# Side-chain chemistry of a nanobody against a cyanobacterial HEAT repeat protein

An aspartate on one of the target's helices meets both the CDR1 and CDR3 loops of the starting nanobody. The target is a HEAT repeat domain-containing protein from Cyanophyceae, possibly a single domain of it. All structures and effects described here come from computational prediction and may differ from real binding.

Target: MAETKYYQQDIDWHQLIDQEKAMHATRQNFLNCQSRVDLIRKALQNPGERVTALQILNYLTLKERQSLFDELIKLASVGNSDIELVRSAILSFDKIWLLDNIENHTESLLENGTDEEYRRLLELYIQIDDGLTQRLVMKALQQSDIQIQEAGEDFENYLKTNQ

Starting nanobody: QVQLVESGGGLVQTGGSLRLSCAASGRTSNIYYIGWFRQAPGKEREFVSSIDVSSGSTFYANSVKGRFTISRDNAKNTVYLQMNSLKAEDTAVYYCAAHVFPGLSPTEIKFYIYWGQGTQVTVSS

Modelled complex:
Amino acid sequence: MAETKYYQQDIDWHQLIDQEKAMHATRQNFLNCQSRVDLIRKALQNPGERVTALQILNYLTLKERQSLFDELIKLASVGNSDIELVRSAILSFDKIWLLDNIENHTESLLENGTDEEYRRLLELYIQIDDGLTQRLVMKALQQSDIQIQEAGEDFENYLKTNQ
Amino acid sequence: QVQLVESGGGLVQTGGSLRLSCAASGRTSNIYYIGWFRQAPGKEREFVSSIDVSSGSTFYANSVKGRFTISRDNAKNTVYLQMNSLKAEDTAVYYCAAHVFPGLSPTEIKFYIYWGQGTQVTVSS
């Protein structure tokens, strides 16, 4: 009885090991595809495939990950069930590169957006840099939309509270 | 924009109980968590408990688990902290605070940006 229970747990452990080997092999085959970046870009737009696409980013070259940055920013600009994982992928980029590039990728989303885009992107920005955040707060406070102004006020209070 | 008012503090003997209340008013639709923090003399303000205002999920500091219970009344925008089995170490000013950032940690003080004035809890032997 105790031997049988231990033997079954050893089987379960080795099944996990075998599945990891199979997944590794399948992932390596996919990573050899010439169209891998385009396939990942498409998968990021599909909620059923997004988690896998976000996880496989770690295996791409820096240039390939950068070419997907616009898609990651779009996903981080609106509420979705994967937004925490999307933010983790964005925050994994070099901080200097983020500071140099993120505002160019968010500009049109903010121009065409509502308080949702402002709040979601401010939530990302406070995890990157206070100066970056302060610039977006100032932009939000200058908008005529009351809900966008309220987002600016909340994040201004965040910055003041954490001085 | 958001106003928080605590009540229910006071003097109680070791082993006793108190119930704190936090009434939220103003722009409450953007509140994601309401939490309790405390500050003893000479110490930093520390997390005690918080509650997700939509789901009702609760969070507790290890030092109060099993003794304190956070709850809310949806109809009144009011959050309660039931404090049982009180110890001298629980003596502090208790603050209610509001967290307006979905997806950010419900236990991190830096995300609580609206604060009440505090209510004193004193546990005497």

Numbering runs sequentially along each chain, without an antibody scheme. The aspartate is the target's Asp154, which forms an acidic patch with Glu150 and Glu153. Each variant carries substitutions in the nanobody and is compared with the current lead, the best design up to that point.

## 1. Phe101Leu and Leu104Phe

When Phe101Leu and Leu104Phe enter the starting CDR3, predicted binding improves. Leucine at 101 still rests against the target's Phe155 and Tyr158. At 104, leucine only grazes target residues Arg87, Ile126 and Gln127, whereas phenylalanine packs against Glu123, Ile126 and Gln127. The broader ring may help, though neither substitution is isolated. Both are carried forward.

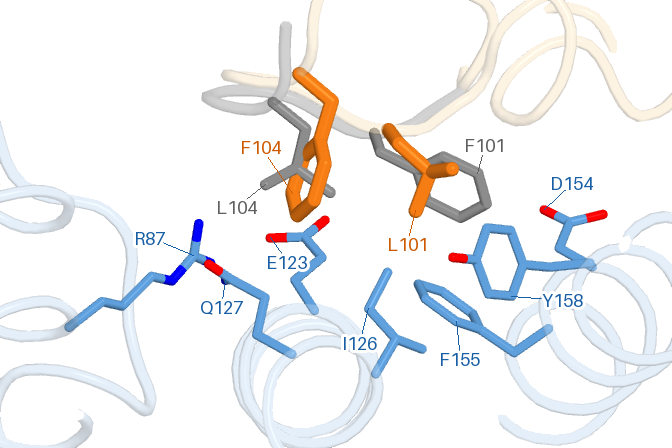
Phe101Leu and Leu104Phe near Ile126, Phe155 and Tyr158, with old side chains gray, new ones orange and target residues blue. Dashes in these pictures mark polar contacts in a single prediction; the text counts only contacts that most of the models share.

## 2. Asn30Leu and Tyr114Leu

In the Asn30Leu/Tyr114Leu variant, predicted recognition is far poorer than in the current lead. Asn30 in CDR1 lies against the target's Arg119, and Tyr114 in CDR3 hydrogen-bonds to its Asp154 and Asn157. Leucine side chains cannot form hydrogen bonds, but the variant cannot be docked reliably, and either substitution could be responsible.

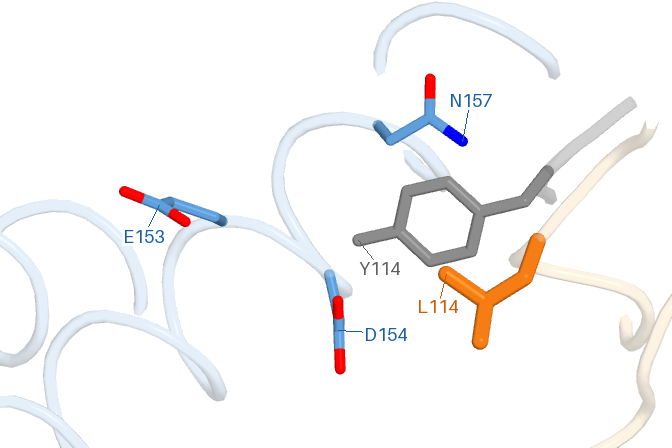
Tyr114Leu beside the target's Glu153, Asp154 and Asn157.

## 3. Ile109Glu

The Ile109Glu complex is predicted to hold about as tightly as the current lead. Neither residue at this CDR3 position touches the target consistently, which probably explains why a new charge is tolerated. The lead keeps isoleucine.

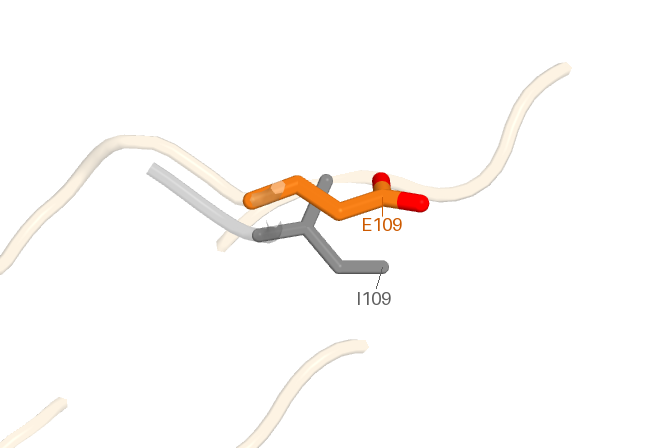
Ile109Glu, with no target residue close enough to be drawn.

## 4. Arg27Tyr

Arg27Tyr is predicted to reduce affinity sharply. In CDR1 of the current lead, Arg27 packs against the target's Glu150 and forms salt bridges with Glu153 and Asp154, despite the like charge of Arg119 nearby. The variant has no dependable modelled arrangement, plausibly because neutral tyrosine cannot complement the acidic patch.

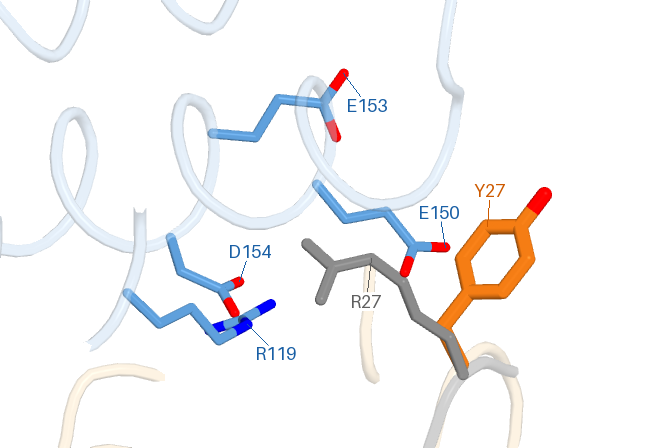
Arg27Tyr beside the target's Arg119, Glu150, Glu153 and Asp154.

## 5. Phe104Leu and Phe111Tyr

After Phe104Leu and Phe111Tyr, both in CDR3, the binder is expected to lose much of the current lead's affinity. The first removes the ring lying on the target's Glu123, Ile126 and Gln127, and the second adds a hydroxyl to the ring against its Tyr158. Burying that hydroxyl could be costly, but the variant's placement is too uncertain to show this.

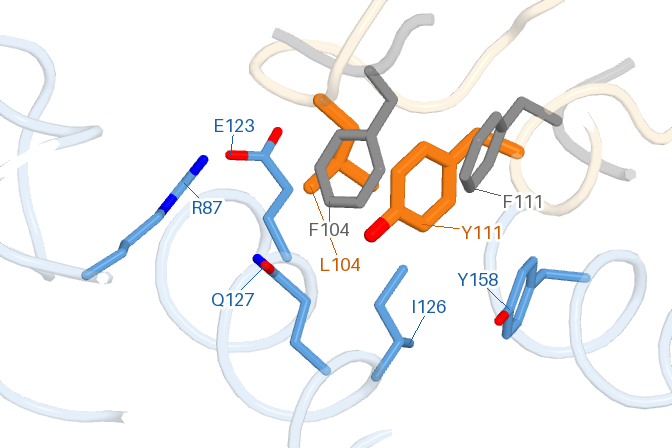
Phe104Leu and Phe111Tyr near the target's Ile126, Gln127 and Tyr158.

## 6. Leu101Phe and Gly103Asp

The Leu101Phe/Gly103Asp variant is predicted to bind more strongly than the current lead. The restored phenylalanine meets the same target residues as leucine, Phe155 and Tyr158, and may suit their aromatic rings better. Asp103 presses against the target's Glu84, which glycine only brushes, although this brings like charges together. The pair passes into the lead.

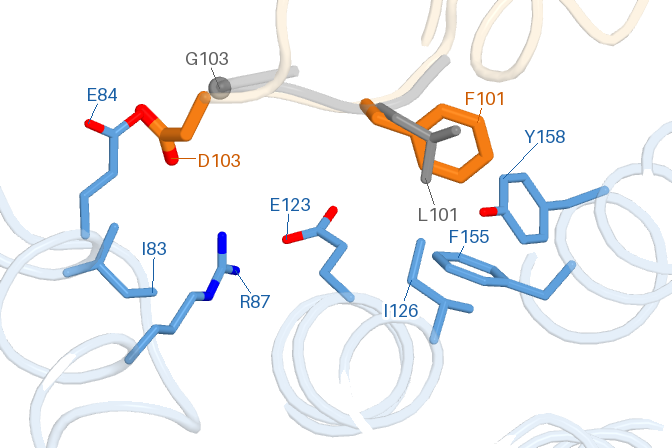
Leu101Phe and Gly103Asp near the target's Glu84, Phe155 and Tyr158.

## 7. Arg27Ile and Lys110Arg

When Arg27Ile and Lys110Arg are introduced, predicted binding is greatly weakened. Isoleucine at 27 makes no lasting contact, giving up the salt bridge to the target's Asp154 and the packing against Glu150. Arg110 in CDR3 preserves the backbone hydrogen bond to the target's Asn162, and Phe101 gains contact with its Ile126. Given the tyrosine result, losing Arg27 is the likelier cause.

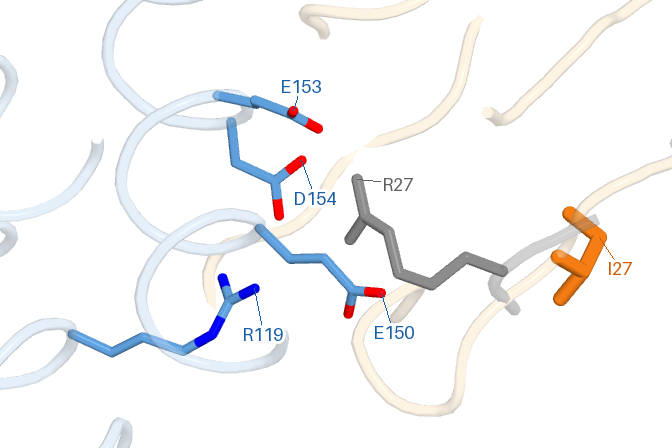
Arg27Ile beside the target's Glu150, Glu153 and Asp154.

## 8. Asp103Gly

In the Asp103Gly variant, predicted recognition roughly equals that of the current lead. Glycine gives up packing against the target's Glu84 but also removes the charge repulsion, and these effects may cancel. This suggests that the gain in variant 6 owes more to Phe101. Asp103 stays in the lead.

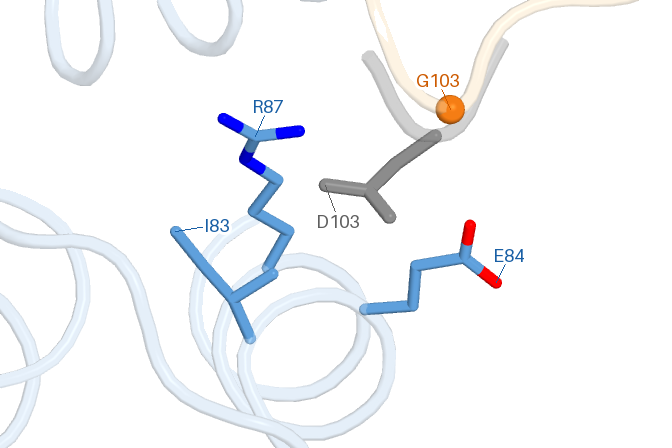
Asp103Gly beside the target's Ile83, Glu84 and Arg87.

## 9. Ile31Thr and Phe104Leu

The Ile31Thr/Phe104Leu complex is modelled as about as tight as the current lead. Neither residue at 31, in CDR1, engages the target steadily, and leucine at 104 keeps only the packing against the target's Glu123.

Elsewhere, Asn30 and the Val100 backbone gain hydrogen bonds to the target's Glu150 and Arg119, respectively, and Pro102 settles against Arg119. Arg27 and Asp103 leave their like-charged neighbors. These shifts may compensate for the lost ring, and the tolerance of leucine casts suspicion on Phe111Tyr in variant 5. Neither substitution is kept.

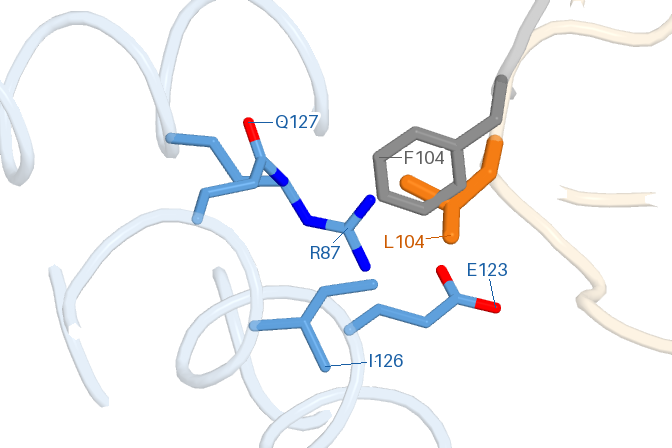
Phe104Leu beside the target's Glu123, Ile126 and Gln127.

## 10. Tyr114Ser

Tyr114Ser is predicted to reduce affinity relative to the current lead. Tyrosine hydrogen-bonds to the target's Asp154 and Asn157, while serine makes no persistent contact. A hydroxyl apparently needs the ring's reach to be useful here.

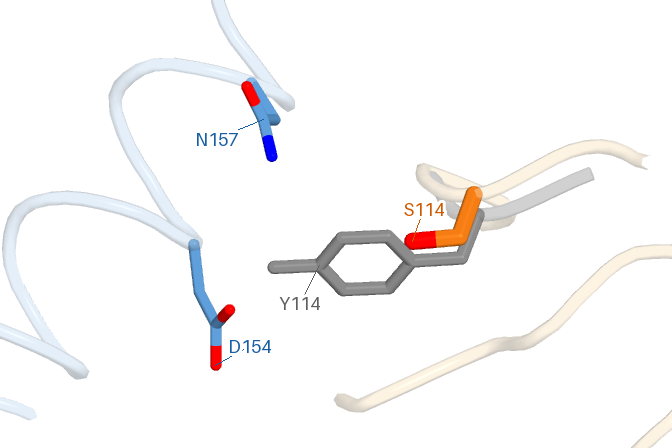
Tyr114Ser beside the target's Asp154 and Asn157.

## 11. Pro102Tyr

After Pro102Tyr in CDR3, the binder is expected to gain affinity over the current lead. Proline merely rests against the target's Glu123. Tyrosine packs against target residues Gly79, Ile83 and Arg120 and hydrogen-bonds to the backbone of Asn80, while its own backbone bonds to Arg87 and Glu123. Replacing proline both frees a backbone amide and supplies a side chain long enough to reach the target's loop.

The binder's Tyr32 also gains a hydrogen bond to Arg120, Asp103 shifts its packing from Glu84 to Ile83, and Tyr114 loses its bond to Asn157. Tyr102 joins the lead.

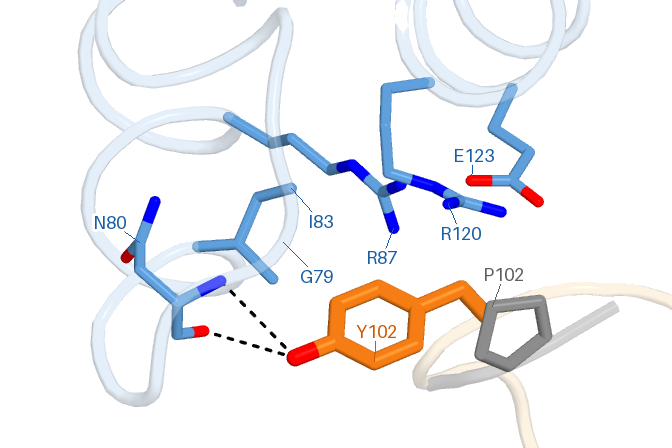
Pro102Tyr among the target's Gly79, Asn80, Ile83, Arg87, Arg120 and Glu123.

## 12. Phe101Tyr and Tyr102Val

The Phe101Tyr/Tyr102Val variant is predicted to bind far less strongly than the current lead. Tyr101 retains the aromatic packing and adds a hydrogen bond to the backbone of the target's Asp154. Val102 keeps the backbone bonds and touches the target's Arg120, but no longer reaches Gly79, Asn80 or Ile83. That lost reach is a likely cause, although a cost from the hydroxyl at 101 cannot be excluded.

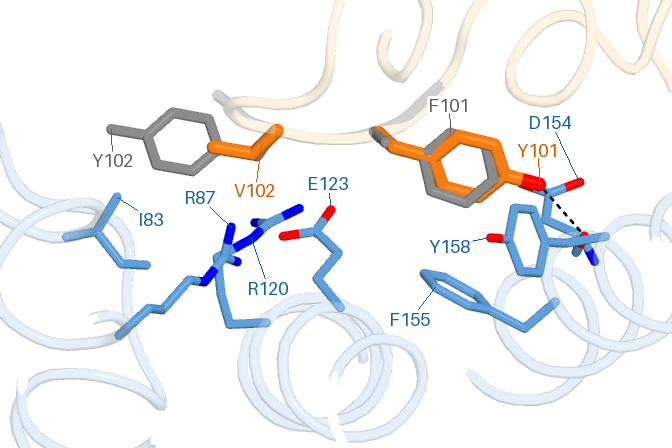
Phe101Tyr and Tyr102Val near the target's Ile83, Arg120, Phe155 and Tyr158.

## 13. Ile113Asn

When Ile113Asn is introduced into CDR3 of the current lead, predicted binding falls steeply. Isoleucine packs against the target's Asp154 and Tyr158, and asparagine trades this for a hydrogen bond to the Asp154 backbone. The bond seems a poor replacement for nonpolar contact with the tyrosine ring.

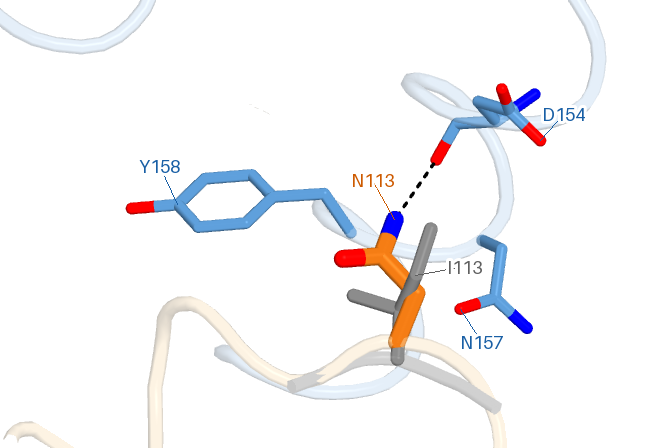
Ile113Asn beside the target's Asp154, Asn157 and Tyr158.

## 14. Asn30Ser and Val100Thr

In the Asn30Ser/Val100Thr variant, predicted recognition is poorer than in the current lead. Asn30 packs against the target's Arg119, and Val100 in CDR3 against its Asp154, whereas the shorter serine and more polar threonine only skim the surface. Phe101 gains contact with the target's Ile126, apparently too little to compensate. Either substitution could account for the loss.

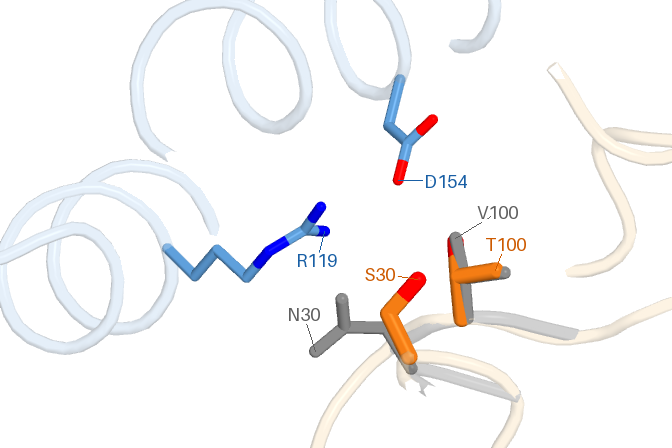
Asn30Ser and Val100Thr near the target's Arg119 and Asp154.

## 15. Asn30Gln

The Asn30Gln complex is predicted to hold about as tightly as the current lead. Glutamine lies against the target's Arg119 as asparagine does, so a longer amide seems acceptable but adds nothing. Asparagine is retained.

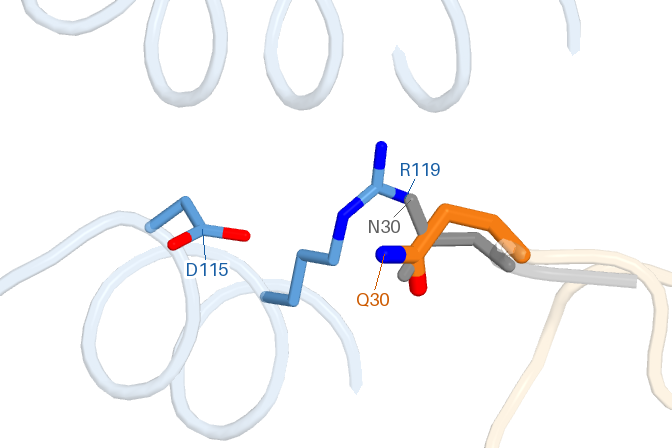
Asn30Gln beside the target's Asp115 and Arg119.

## 16. Asp103Gly

Asp103Gly, now made alongside Tyr102, is predicted to enhance affinity over the current lead. Aspartate packs against the target's Ile83 while remaining near Glu84, and glycine only brushes Glu84 and Arg87. The same substitution is neutral in variant 8, so relief of repulsion, or added flexibility, may matter more once Tyr102 anchors the loop. Glycine is adopted.

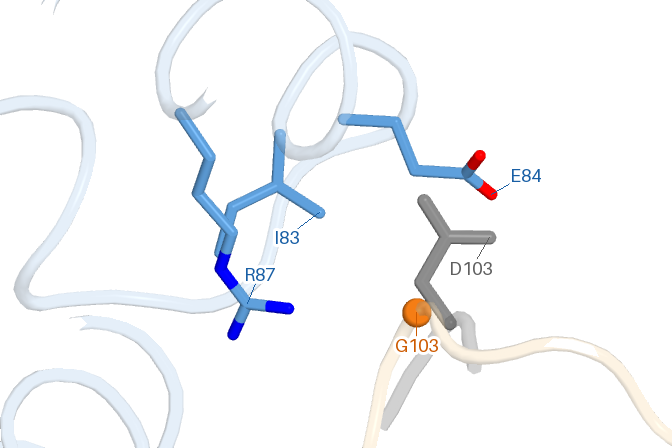
Asp103Gly near the target's Ile83, Glu84 and Arg87.

## 17. Phe104Arg

After Phe104Arg, the binder is expected to lose affinity relative to the current lead. Arginine forms a salt bridge with the target's Glu84 and still touches Gln127, but it approaches the positive Arg87 and abandons Glu123 and Ile126. Repulsion and lost packing probably outweigh the new ion pair, and phenylalanine remains.

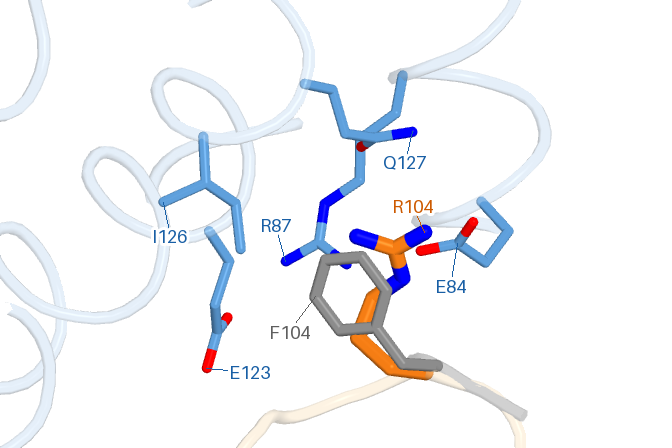
Phe104Arg beside the target's Glu84, Arg87, Glu123, Ile126 and Gln127.

## The resulting design

Variant 16 is the best overall. It differs from the start only by Pro102Tyr and Leu104Phe, yet is predicted to bind far better, with a confidently modelled interface.

Final nanobody: QVQLVESGGGLVQTGGSLRLSCAASGRTSNIYYIGWFRQAPGKEREFVSSIDVSSGSTFYANSVKGRFTISRDNAKNTVYLQMNSLKAEDTAVYYCAAHVFYGFSPTEIKFYIYWGQGTQVTVSS

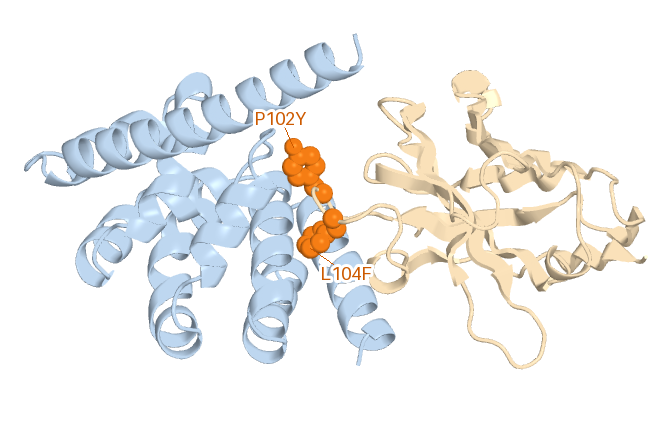
The final complex, with the target pale blue, the binder pale orange and side chains that differ from the start as orange spheres.

## What the target wants from a binder

The predictions favor arginine at binder position 27, facing the target's Glu150, Glu153 and Asp154, and tyrosine at 114 to reach Asp154 with a hydrogen bond. Around the target's Tyr158 they favor nonpolar side chains: isoleucine at 113 and, less conclusively, phenylalanine at 101 and 111. Tyrosine at 102 supplies the reach to the target's Gly79, Asn80 and Ile83, preferably followed by glycine. Position 104 suits a hydrophobic residue, with phenylalanine packing more fully than leucine. An amide at 30 and valine at 100 appear worth keeping.

The predictions disfavor removing the charge at 27, shortening Tyr102 or Tyr114, and placing aspartate at 103 alongside Tyr102. They also argue against trading nonpolar packing for a new hydrogen bond or salt bridge, as at 113 and 104.